Target, a redoxin domain-containing protein from Ekhidna sp.: MKPFILTFINTILFSFTVSAQGSFPYSATLTDIQGNEINSNTFTNQGKPLIIDFWGAFCKPCIVKYHSMAEVYKQWQKDTRVKIIIISIDHEKMQSKSKEMIEKYDWPFEAYFDPNQELLEQLSSTSSVPQTFIYDGDFNLIKKKKGARIIPKDPSVDQSKIMEIMHESGSLESLTCDLTEYREAVKLAAKEE

Starting binder: MAEYFNKFPPKPVPVTVDGKKATLFSIFMVREDDPEEIKASAFIQPDDSDEIIEVPLSKVKKR

Predicted structure:
């Protein structure tokens, strides 16, 4: 007869798992706009929804999406307390352009750089942008979306014209991003809190 | 509905554009894996320039 008393004690010890520290569970070395190193595992929104969004300079669909998101961000924060973090995957040589664009467009998002795609590679098998990751307050992935659905602001403009418009410098103001998928996911992420 | 994006190689890619050396940083396209070569464009830096310019992808050859 073998006593199993020790096995029971070990089972009790595993019953006291500590919840995640309320931090983003992916570790990558990023830099902020001032050039300071930070680790992505410090990302938090205090138990509220979090968007991690990857972009780069010369990504015209990213720019159109951020213009659209910037227009609604205050309302989304009010409704859900969501935070948007944008992460440039621009190579180091291109970072000055990305910083210039953030300042020029006055985008209200927290911003970092991932020039080696260290974070992106943990979240995705592709290096394309935009890519959007929407998390609830416990860092469960609610939505992953590749690309951006770009549409004309004027509904009488045929969607076949979008590529032509994007190739014309200074024409992006006539375009918008369909944010329906993101809005629905953010609402769901807030509800699961 | 078309989805729009840019591909960013993990490292800049050495290329030629019309026979001149350059570095490729990203490719603008429709659909993730189905670029329309005529309409797709590349963002490149010529070796003799500090500027990034957009050129038709059809003019770009990997070195």
């Amino acid at each position: 007869m073998k006593p199993f008393i020790l096995t029971f004690i070990n089972t009790i010890l595993f019953s006291f798992t500590v919840s995640a520290q309320g931090s983003f569970p992916y570790s990558a070395t990023l830099t902020d706009i001032q050039g300071n190193e930070i680790n992505s595992n410090t990302f938090t929104n205090q138990g509220k929804p979090l968007i991690i969004d990857f972009w780069g300079a010369f990504c015209k669909p990213c720019i159109v999406k951020y213009h659209s998101m910037a227009e609604v961000y205050k309302q989304w924060q009010k409704d859900t307390r969501v935070k948007i973090i944008i992460i440039s995957i621009d190579h180091e040589k291109m970072q000055s352009k990305s910083k210039e664009m953030i300042e020029k467009y006055d985008w209200p998002f927290e911003a970092y750089f991932d020039p080696n795609q260290e974070l992106l590679e943990q979240l995705s098998s592709t290096s394309s942008v935009p890519q959007t990751f929407i998390y609830d307050g416990d860092f469960n992935l609610i939505k992953k979306k590749k690309g951006a659905r770009i549409i004309p602001k004027d509904p009488s403009v045929d969607q076949s014209k979008i590529m032509e418009i994007m190739h014309e410098s200074g024409s992006l103001e006539s375009l918008t991003c369909d944010l329906t998928e993101y809005r629905e996911a953010v609402k769901l992420a807030a509800k699961e809190e | 509905m078309a989805e729009y994006f840019n591909k960013f190689p993990p490292k800049p890619v050495p290329v030629t554009v019309d026979g001149k050396k350059a570095t490729l940083f990203s490719i603008f396209m429709v659909r993730e894996d189905d670029p329309e070569e005529i309409k797709a464009s590349a963002f490149i830096q010529p070796d003799d320039s500090d500027e990034i310019i957009e050129v038709p992808l059809s003019k770009v050859k990997k070195r």

Every structure here is a prediction, and every change in binding is computed by a model that scores those predicted interfaces; nothing has been measured.

## Round 1

The first round makes two mutations to the starting design, threonine in place of Tyr4 and leucine in place of Pro12. Together they are computed to be unfavorable. Tyr4, on the binder's first strand, packs its ring among the target's Pro61, Ile150, Ile162, Met163 and Met166, while its backbone pairs with Ala148. Pro12, in a loop, rests on the target's His91. The new complex is not predicted clearly enough to say where either replacement sits. Threonine is probably too small to fill the space the ring occupied, though the leucine may share the blame. The starting design remains the current lead.

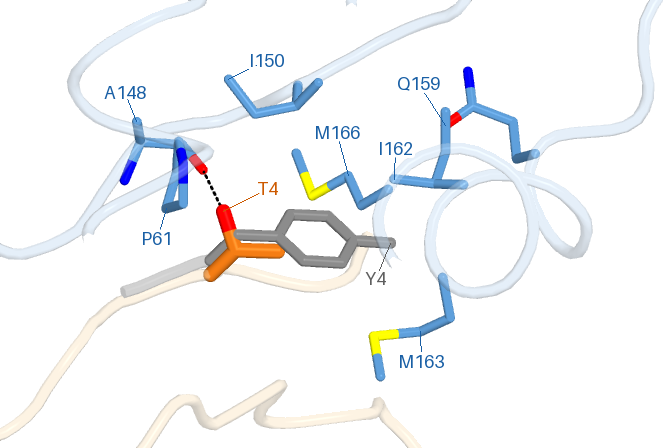
Close-up of threonine in place of Tyr4, old side chain gray and new one orange, with target residues including Pro61, Ile150, Ile162, Met163 and Met166 in blue. These views use one predicted model apiece and draw its polar contacts as dashes; a bond that most other predictions lack is treated as absent in the text.

## Round 2

Valine in place of Pro9 is the only mutation, and it is computed to be close to neutral. Pro9 sits in the loop after the first strand, where its backbone hydrogen-bonds to the target's His91. Valine makes no steady contact with the target, and the neighboring Phe8 loses its backbone hydrogen bond to Gln117. Losing both bonds at so little predicted cost suggests that neither matters much here. The current lead is unchanged.

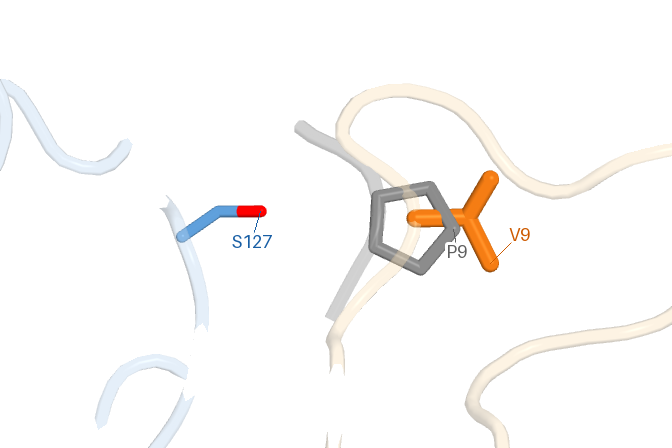
Close-up of valine in place of Pro9, with the target's Ser127.

## Round 3

Here tyrosine in place of Phe28 is tested alone, and it is computed to be unfavorable. Phe28 lies on the binder's third strand and packs against the target's Pro61, Met163, Met166 and His167. Tyrosine has nearly the same shape but carries a polar hydroxyl, which is likely a poor match for such mostly greasy surroundings. Its exact position can't be read, because the predicted complex is uncertain. The current lead stays as it was.

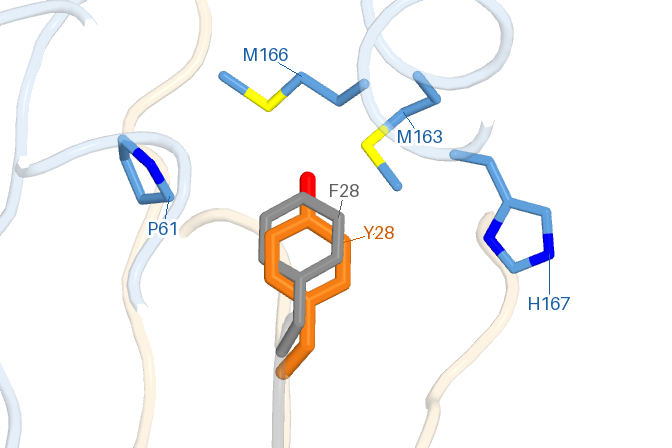
Close-up of tyrosine in place of Phe28, with the target's Pro61, Met163, Met166 and His167.

## Round 4

Methionine in place of Asn6 is combined with tyrosine in place of Pro12, and the pair is computed to be unfavorable. Asn6, on the first strand, uses its side chain to hydrogen-bond to the backbone of the target's Phe58. It also packs against Cys59, and its backbone pairs with Val129. Methionine is longer and can't make that side-chain hydrogen bond, so a poorer fit is plausible. Neither new residue is placed reliably, however, and the two effects can't be separated. The current lead is kept.

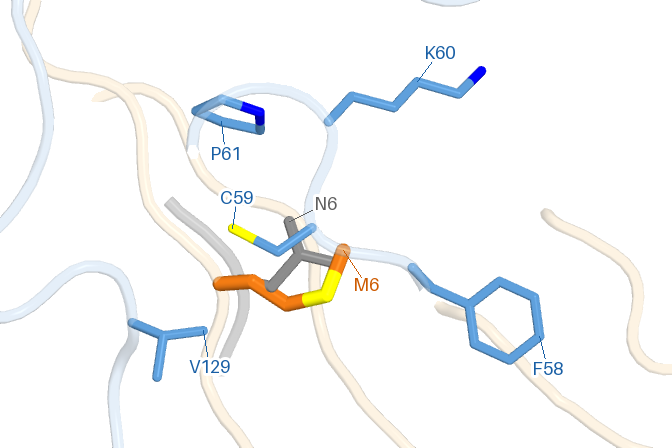
Close-up of methionine in place of Asn6, with the target's Phe58, Cys59, Lys60, Pro61 and Val129.

## Round 5

This round puts tyrosine in place of Glu3 and isoleucine in place of Phe8. The combination is computed to be favorable and becomes the current lead. Glu3, at the start of the first strand, forms salt bridges with the target's Lys145 and Arg149; Tyr3 keeps only a hydrogen bond to Lys145. In the following loop, Ile8 still packs on Ile89 and Val129 and keeps Phe8's backbone hydrogen bonds to Gln117 and Ser127, but it gives up contact with Gly56 and Asp90. Nearby, Pro10 now reaches Gln117. A smaller greasy side chain may simply suit position 8 better, but this round can't show which mutation helps.

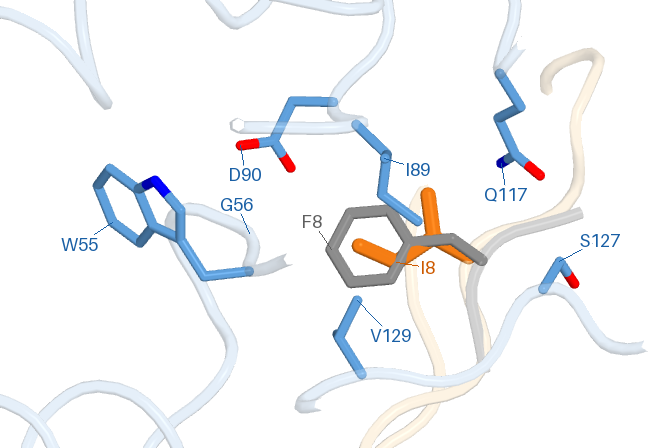
Close-up of isoleucine in place of Phe8, with target residues including Gly56, Ile89, Asp90, Gln117, Ser127 and Val129.

## Round 6

With threonine in place of Asn6 and asparagine in place of Pro10, the result is computed to be roughly neutral. Thr6 loses the side-chain hydrogen bond to the backbone of Phe58, yet it still packs on Cys59 and pairs with Val129. In the loop, Asn10 keeps its contact with Gln117 and adds hydrogen bonds to the backbone of Asn116 and to Glu121, all on the target. Polar gains at one position may be offsetting the loss at the other. The current lead does not change.

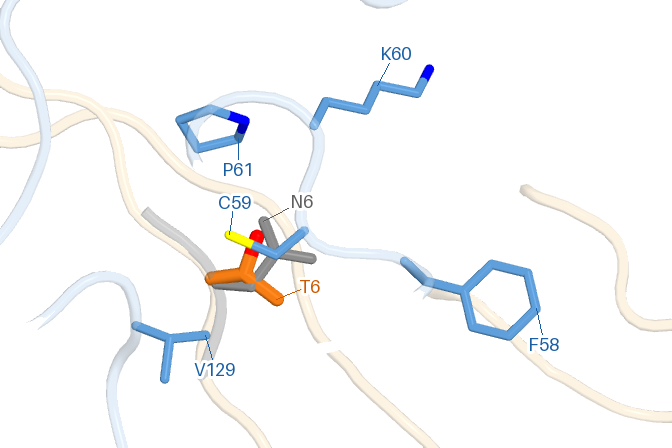
Close-up of threonine in place of Asn6, with the target's Phe58, Cys59, Lys60, Pro61 and Val129.

## Round 7

Two mutations, glutamine in place of Ser41 and leucine in place of Ile52, are together computed to be unfavorable. Ser41, on the fourth strand, lies at the edge of contact with the target's His167, and the longer glutamine packs against it. Ile52, in a loop, touches both Phe58 and Met94, whereas Leu52 keeps only Phe58. The lost contact with Met94 is a possible reason, and it would mean that the extra reach of Gln41 does not make up for it. The current lead is retained.

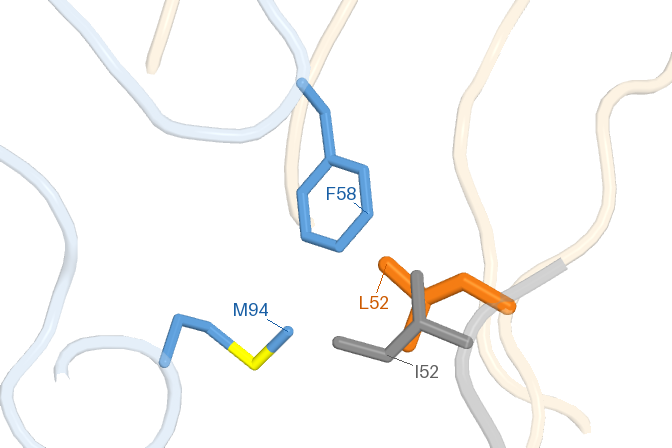
Close-up of leucine in place of Ile52, with the target's Phe58 and Met94.

## Round 8

Leucine in place of Phe25 comes with methionine in place of Gln45, and the double change is computed to be unfavorable. Phe25, on the third strand, packs on the target's Met94. Leu25 is smaller and only grazes Met94 and Phe58. Met45, on the fourth strand, does pack on Met94, where Gln45 had no steady contact. If anything, this suggests that the new methionine is no substitute for the aromatic ring. The current lead holds.

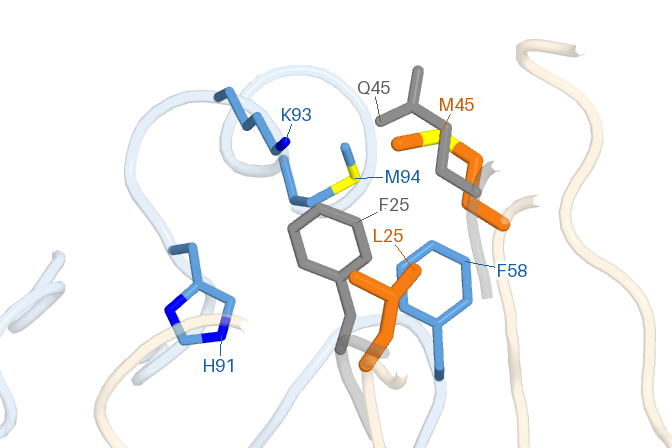
Close-up of leucine in place of Phe25 and methionine in place of Gln45, with the target's Phe58, His91, Lys93 and Met94.

## Round 9

Threonine in place of Arg31 is a single mutation on the third strand. It is computed to be favorable, and the current lead now carries it. Neither the long, positively charged arginine nor the small, neutral threonine has a steady contact with the target. The gain therefore belongs to this mutation, but the contacts don't explain it.

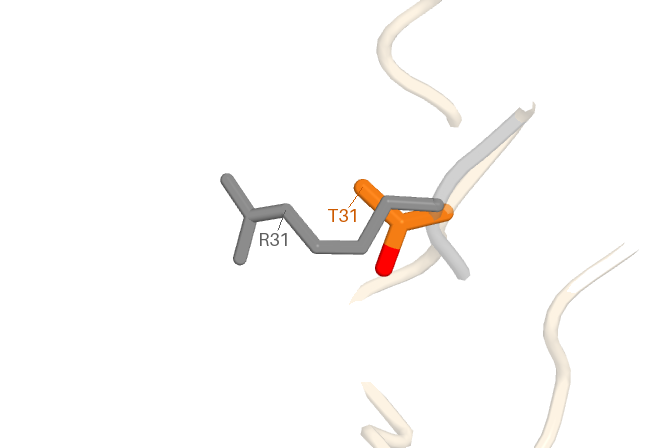
Close-up of threonine in place of Arg31, with no target residue close enough to be drawn.

## Round 10

Threonine in place of Asn6 returns, this time with tyrosine in place of Phe25. The pair is computed to be strongly unfavorable. Thr6 again gives up the hydrogen bond to the backbone of the target's Phe58 while keeping Cys59 and the pairing with Val129. Tyr25 packs on Met94 just as Phe25 does. Because Thr6 was part of a near-neutral pair in round 6, the added hydroxyl at position 25 is the likelier problem, but the contacts don't account for so large a loss. The current lead remains in place.

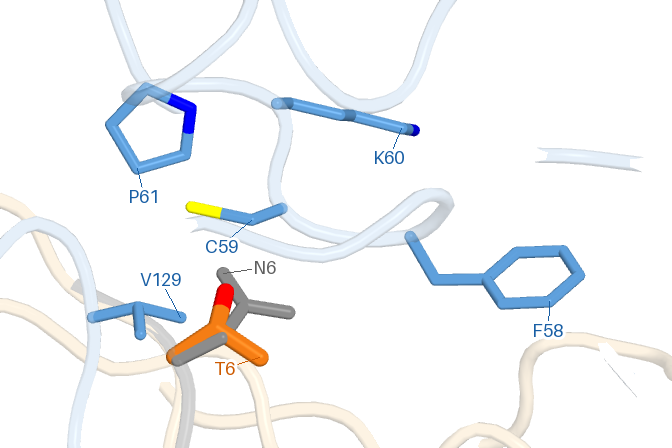
Close-up of threonine in place of Asn6, with the target's Phe58, Cys59, Lys60, Pro61 and Val129.

## Round 11

Glutamate in place of Tyr3 restores the starting residue, and isoleucine in place of Lys7 accompanies it. Both enter the current lead, since the pair is computed to be favorable. Tyr3 packs on the target's Lys145, Ala148 and Arg149. Glu3 instead forms salt bridges with Lys145 and Arg149 and hydrogen-bonds to the backbone of Ala148 and Arg149, despite sitting near the like-charged Glu181. Position 7 only brushes Ser127 and Ser128 with either side chain. Opposite charges at position 3 are a reasonable explanation, but Ile7 may also contribute. The result also hints that Ile8, rather than Tyr3, brought the gain in round 5.

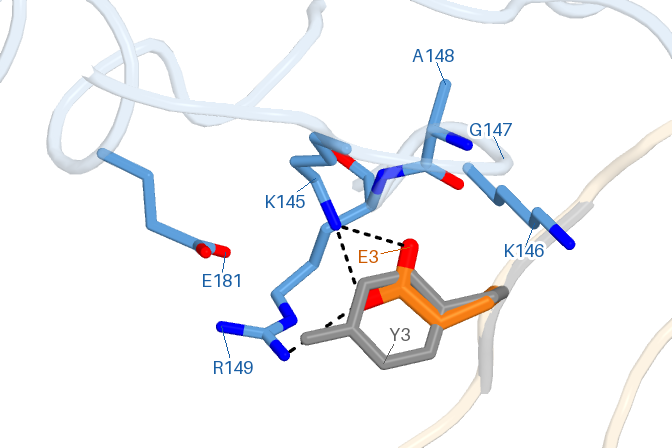
Close-up of glutamate in place of Tyr3, with the target's Lys145, Lys146, Gly147, Ala148, Arg149 and Glu181.

## Round 12

Tyrosine in place of Phe28 is tried again, now beside tryptophan in place of Phe43, and the two are computed to be unfavorable. Tyr28 keeps every contact Phe28 makes, with Pro61, Met163, Met166 and His167. On the fourth strand, Trp43 still packs on the target's Phe58, adds a hydrogen bond to its backbone and also reaches Lys60. More contacts, then, do not give a better prediction. Round 3 found Tyr28 unfavorable by itself, so its polar hydroxyl may again be the burden, whatever Trp43 adds. The current lead stands.

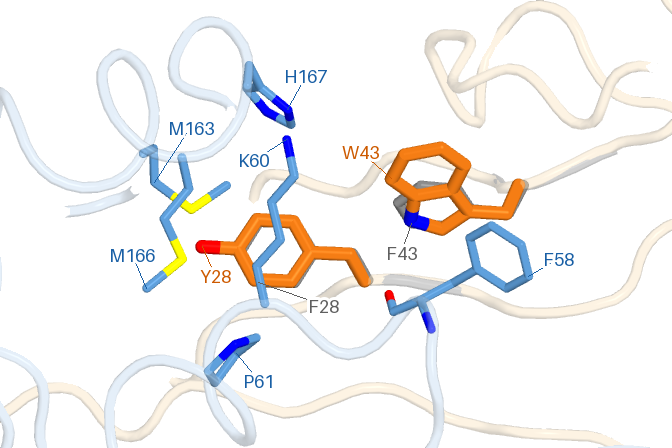
Close-up of tyrosine in place of Phe28 and tryptophan in place of Phe43, with the target's Phe58, Lys60, Pro61, Met163, Met166 and His167.

## Round 13

Tested alone, tyrosine in place of Asn6 is computed to be strongly unfavorable. Locally the contacts look richer: Tyr6 keeps the hydrogen bond to the backbone of Phe58 and the pairing with Val129, and it packs on Phe58, Cys59 and Pro61. Elsewhere the binder loses ground, as Phe25 no longer packs on Met94, Phe28 loses Met166, and Glu3 loses its bond to the backbone of Ala148. The bulky ring probably fits only by shifting its neighbors. The current lead keeps Asn6.

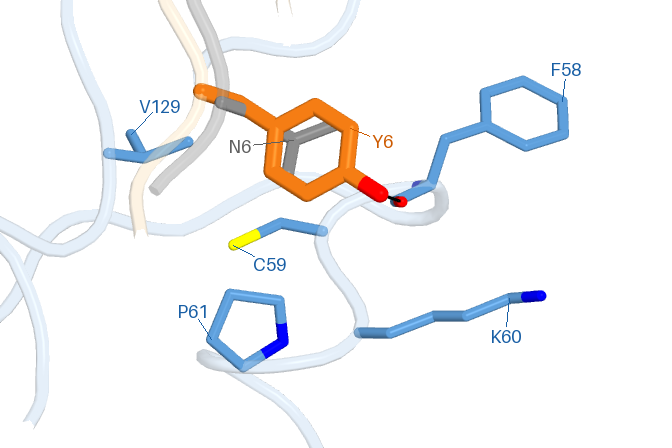
Close-up of tyrosine in place of Asn6, with the target's Phe58, Cys59, Lys60, Pro61 and Val129.

## Round 14

Tyrosine in place of Phe5 and leucine in place of Phe28 are computed to be about neutral together. Phe5, on the first strand, only skims the target, while Tyr5 packs on Ser128. Leu28 loses His167 but stays against Pro61, Met163 and Met166. Leucine is smaller than phenylalanine but equally free of polar groups, which may be why this spot accepts it. The current lead is not replaced.

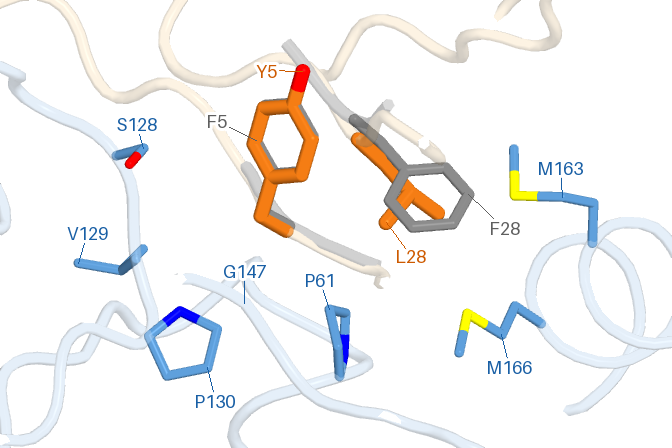
Close-up of tyrosine in place of Phe5 and leucine in place of Phe28, with target residues including Pro61, Ser128, Met163, Met166 and His167.

## Round 15

Arginine in place of Phe28, a lone mutation, is computed to be unfavorable. Its side chain still packs on Pro61, Met163 and Met166, but it loses His167 and brings a positive charge close to the target's Lys60. Like charges repel, and a charged group is poorly suited to a mostly greasy pocket. Glu54, on the fifth strand, gains packing on His167, which does not rescue the design. Phe28 stays in the current lead.

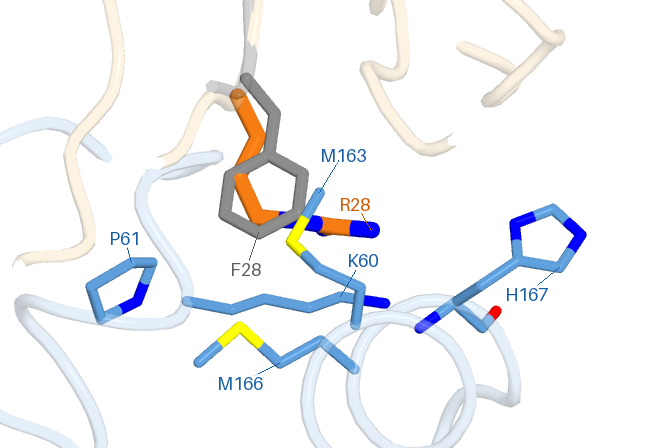
Close-up of arginine in place of Phe28, with the target's Lys60, Pro61, Met163, Met166 and His167.

## Round 16

Aspartate in place of Asn6 and arginine in place of Pro9 are jointly computed to be strongly unfavorable. Asp6 is about the size of asparagine and keeps Cys59 and the pairing with Val129, but it loses the hydrogen bond to the backbone of Phe58. Arg9, like Pro9, hardly meets the target. Thr6 lost the same hydrogen bond in the near-neutral round 6, so the new negative charge is a likelier cause than the missing bond, although Arg9 can't be excluded. The current lead is unaltered.

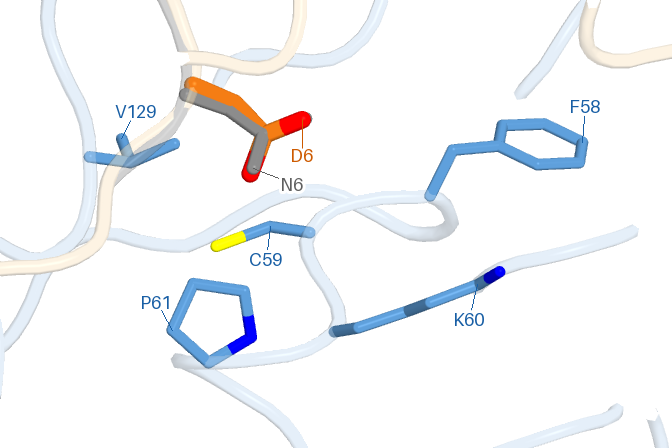
Close-up of aspartate in place of Asn6, with the target's Phe58, Cys59, Lys60, Pro61 and Val129.

## Round 17

Proline in place of Glu3 and alanine in place of Val30 are computed to be nearly neutral as a pair. Pro3 drops both salt bridges and the hydrogen bonds to the target's backbone, leaving a faint touch on Ala148, and Met1 loses Arg149. On the third strand, Ala30 still packs on Met163. The salt bridges may therefore be worth less than they appear, unless Ala30 compensates. The current lead does not move.

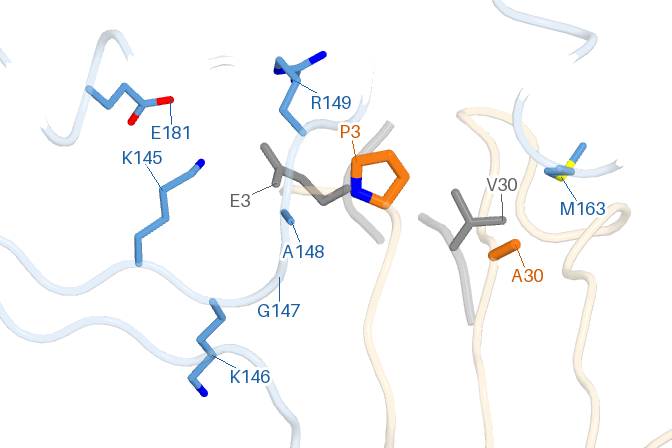
Close-up of proline in place of Glu3 and alanine in place of Val30, with target residues including Lys145, Ala148, Arg149, Met163 and Glu181.

## The final design

The best design overall is the lead set in round 11. It differs from the start by Ile7, Ile8 and Thr31, with Glu3 back to its original identity, and it is computed to be strongly favorable relative to the starting design.

Final binder: MAEYFNIIPPKPVPVTVDGKKATLFSIFMVTEDDPEEIKASAFIQPDDSDEIIEVPLSKVKKR

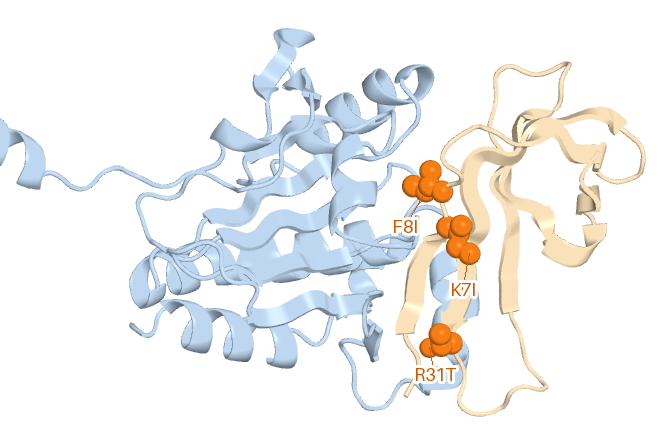
The whole final complex, target pale blue and binder pale orange, with the side chains that differ from the start as orange spheres.

## What this target wants from a binder

The predictions favor a greasy center. Phe28 faces the target's Pro61, Met163, Met166 and His167, and this position needs an apolar side chain: tyrosine and arginine are each unfavorable alone, while leucine is tolerated in a near-neutral pair. Tyr4 fills the adjoining space by Ile150 and Ile162, where a large aromatic looks right, though threonine was tried only alongside another mutation.

Position 6, beside Phe58 and Cys59, favors a compact, neutral side chain, and asparagine is the best found. Tyrosine is strongly unfavorable by itself; methionine and aspartate also do badly, but in pairs. Threonine gives mixed results.

Near Met94, the predictions favor keeping Phe25 and Ile52, with the caution that their replacements were never tested alone. At position 8, isoleucine by Ile89 and Val129 appears to be an improvement on phenylalanine, on indirect evidence.

Acidic residues suit the target's basic patches: Glu3 meets Lys145 and Arg149, and Glu54 meets Lys60. Glu3 looks helpful rather than essential, and Glu54 was never varied. Thr31 is a clear predicted gain without a contact to explain it.

What to avoid is polarity or charge at position 28, and bulk or negative charge at position 6. Added contacts are no guarantee either, since several mutations that gain them are still computed to be unfavorable.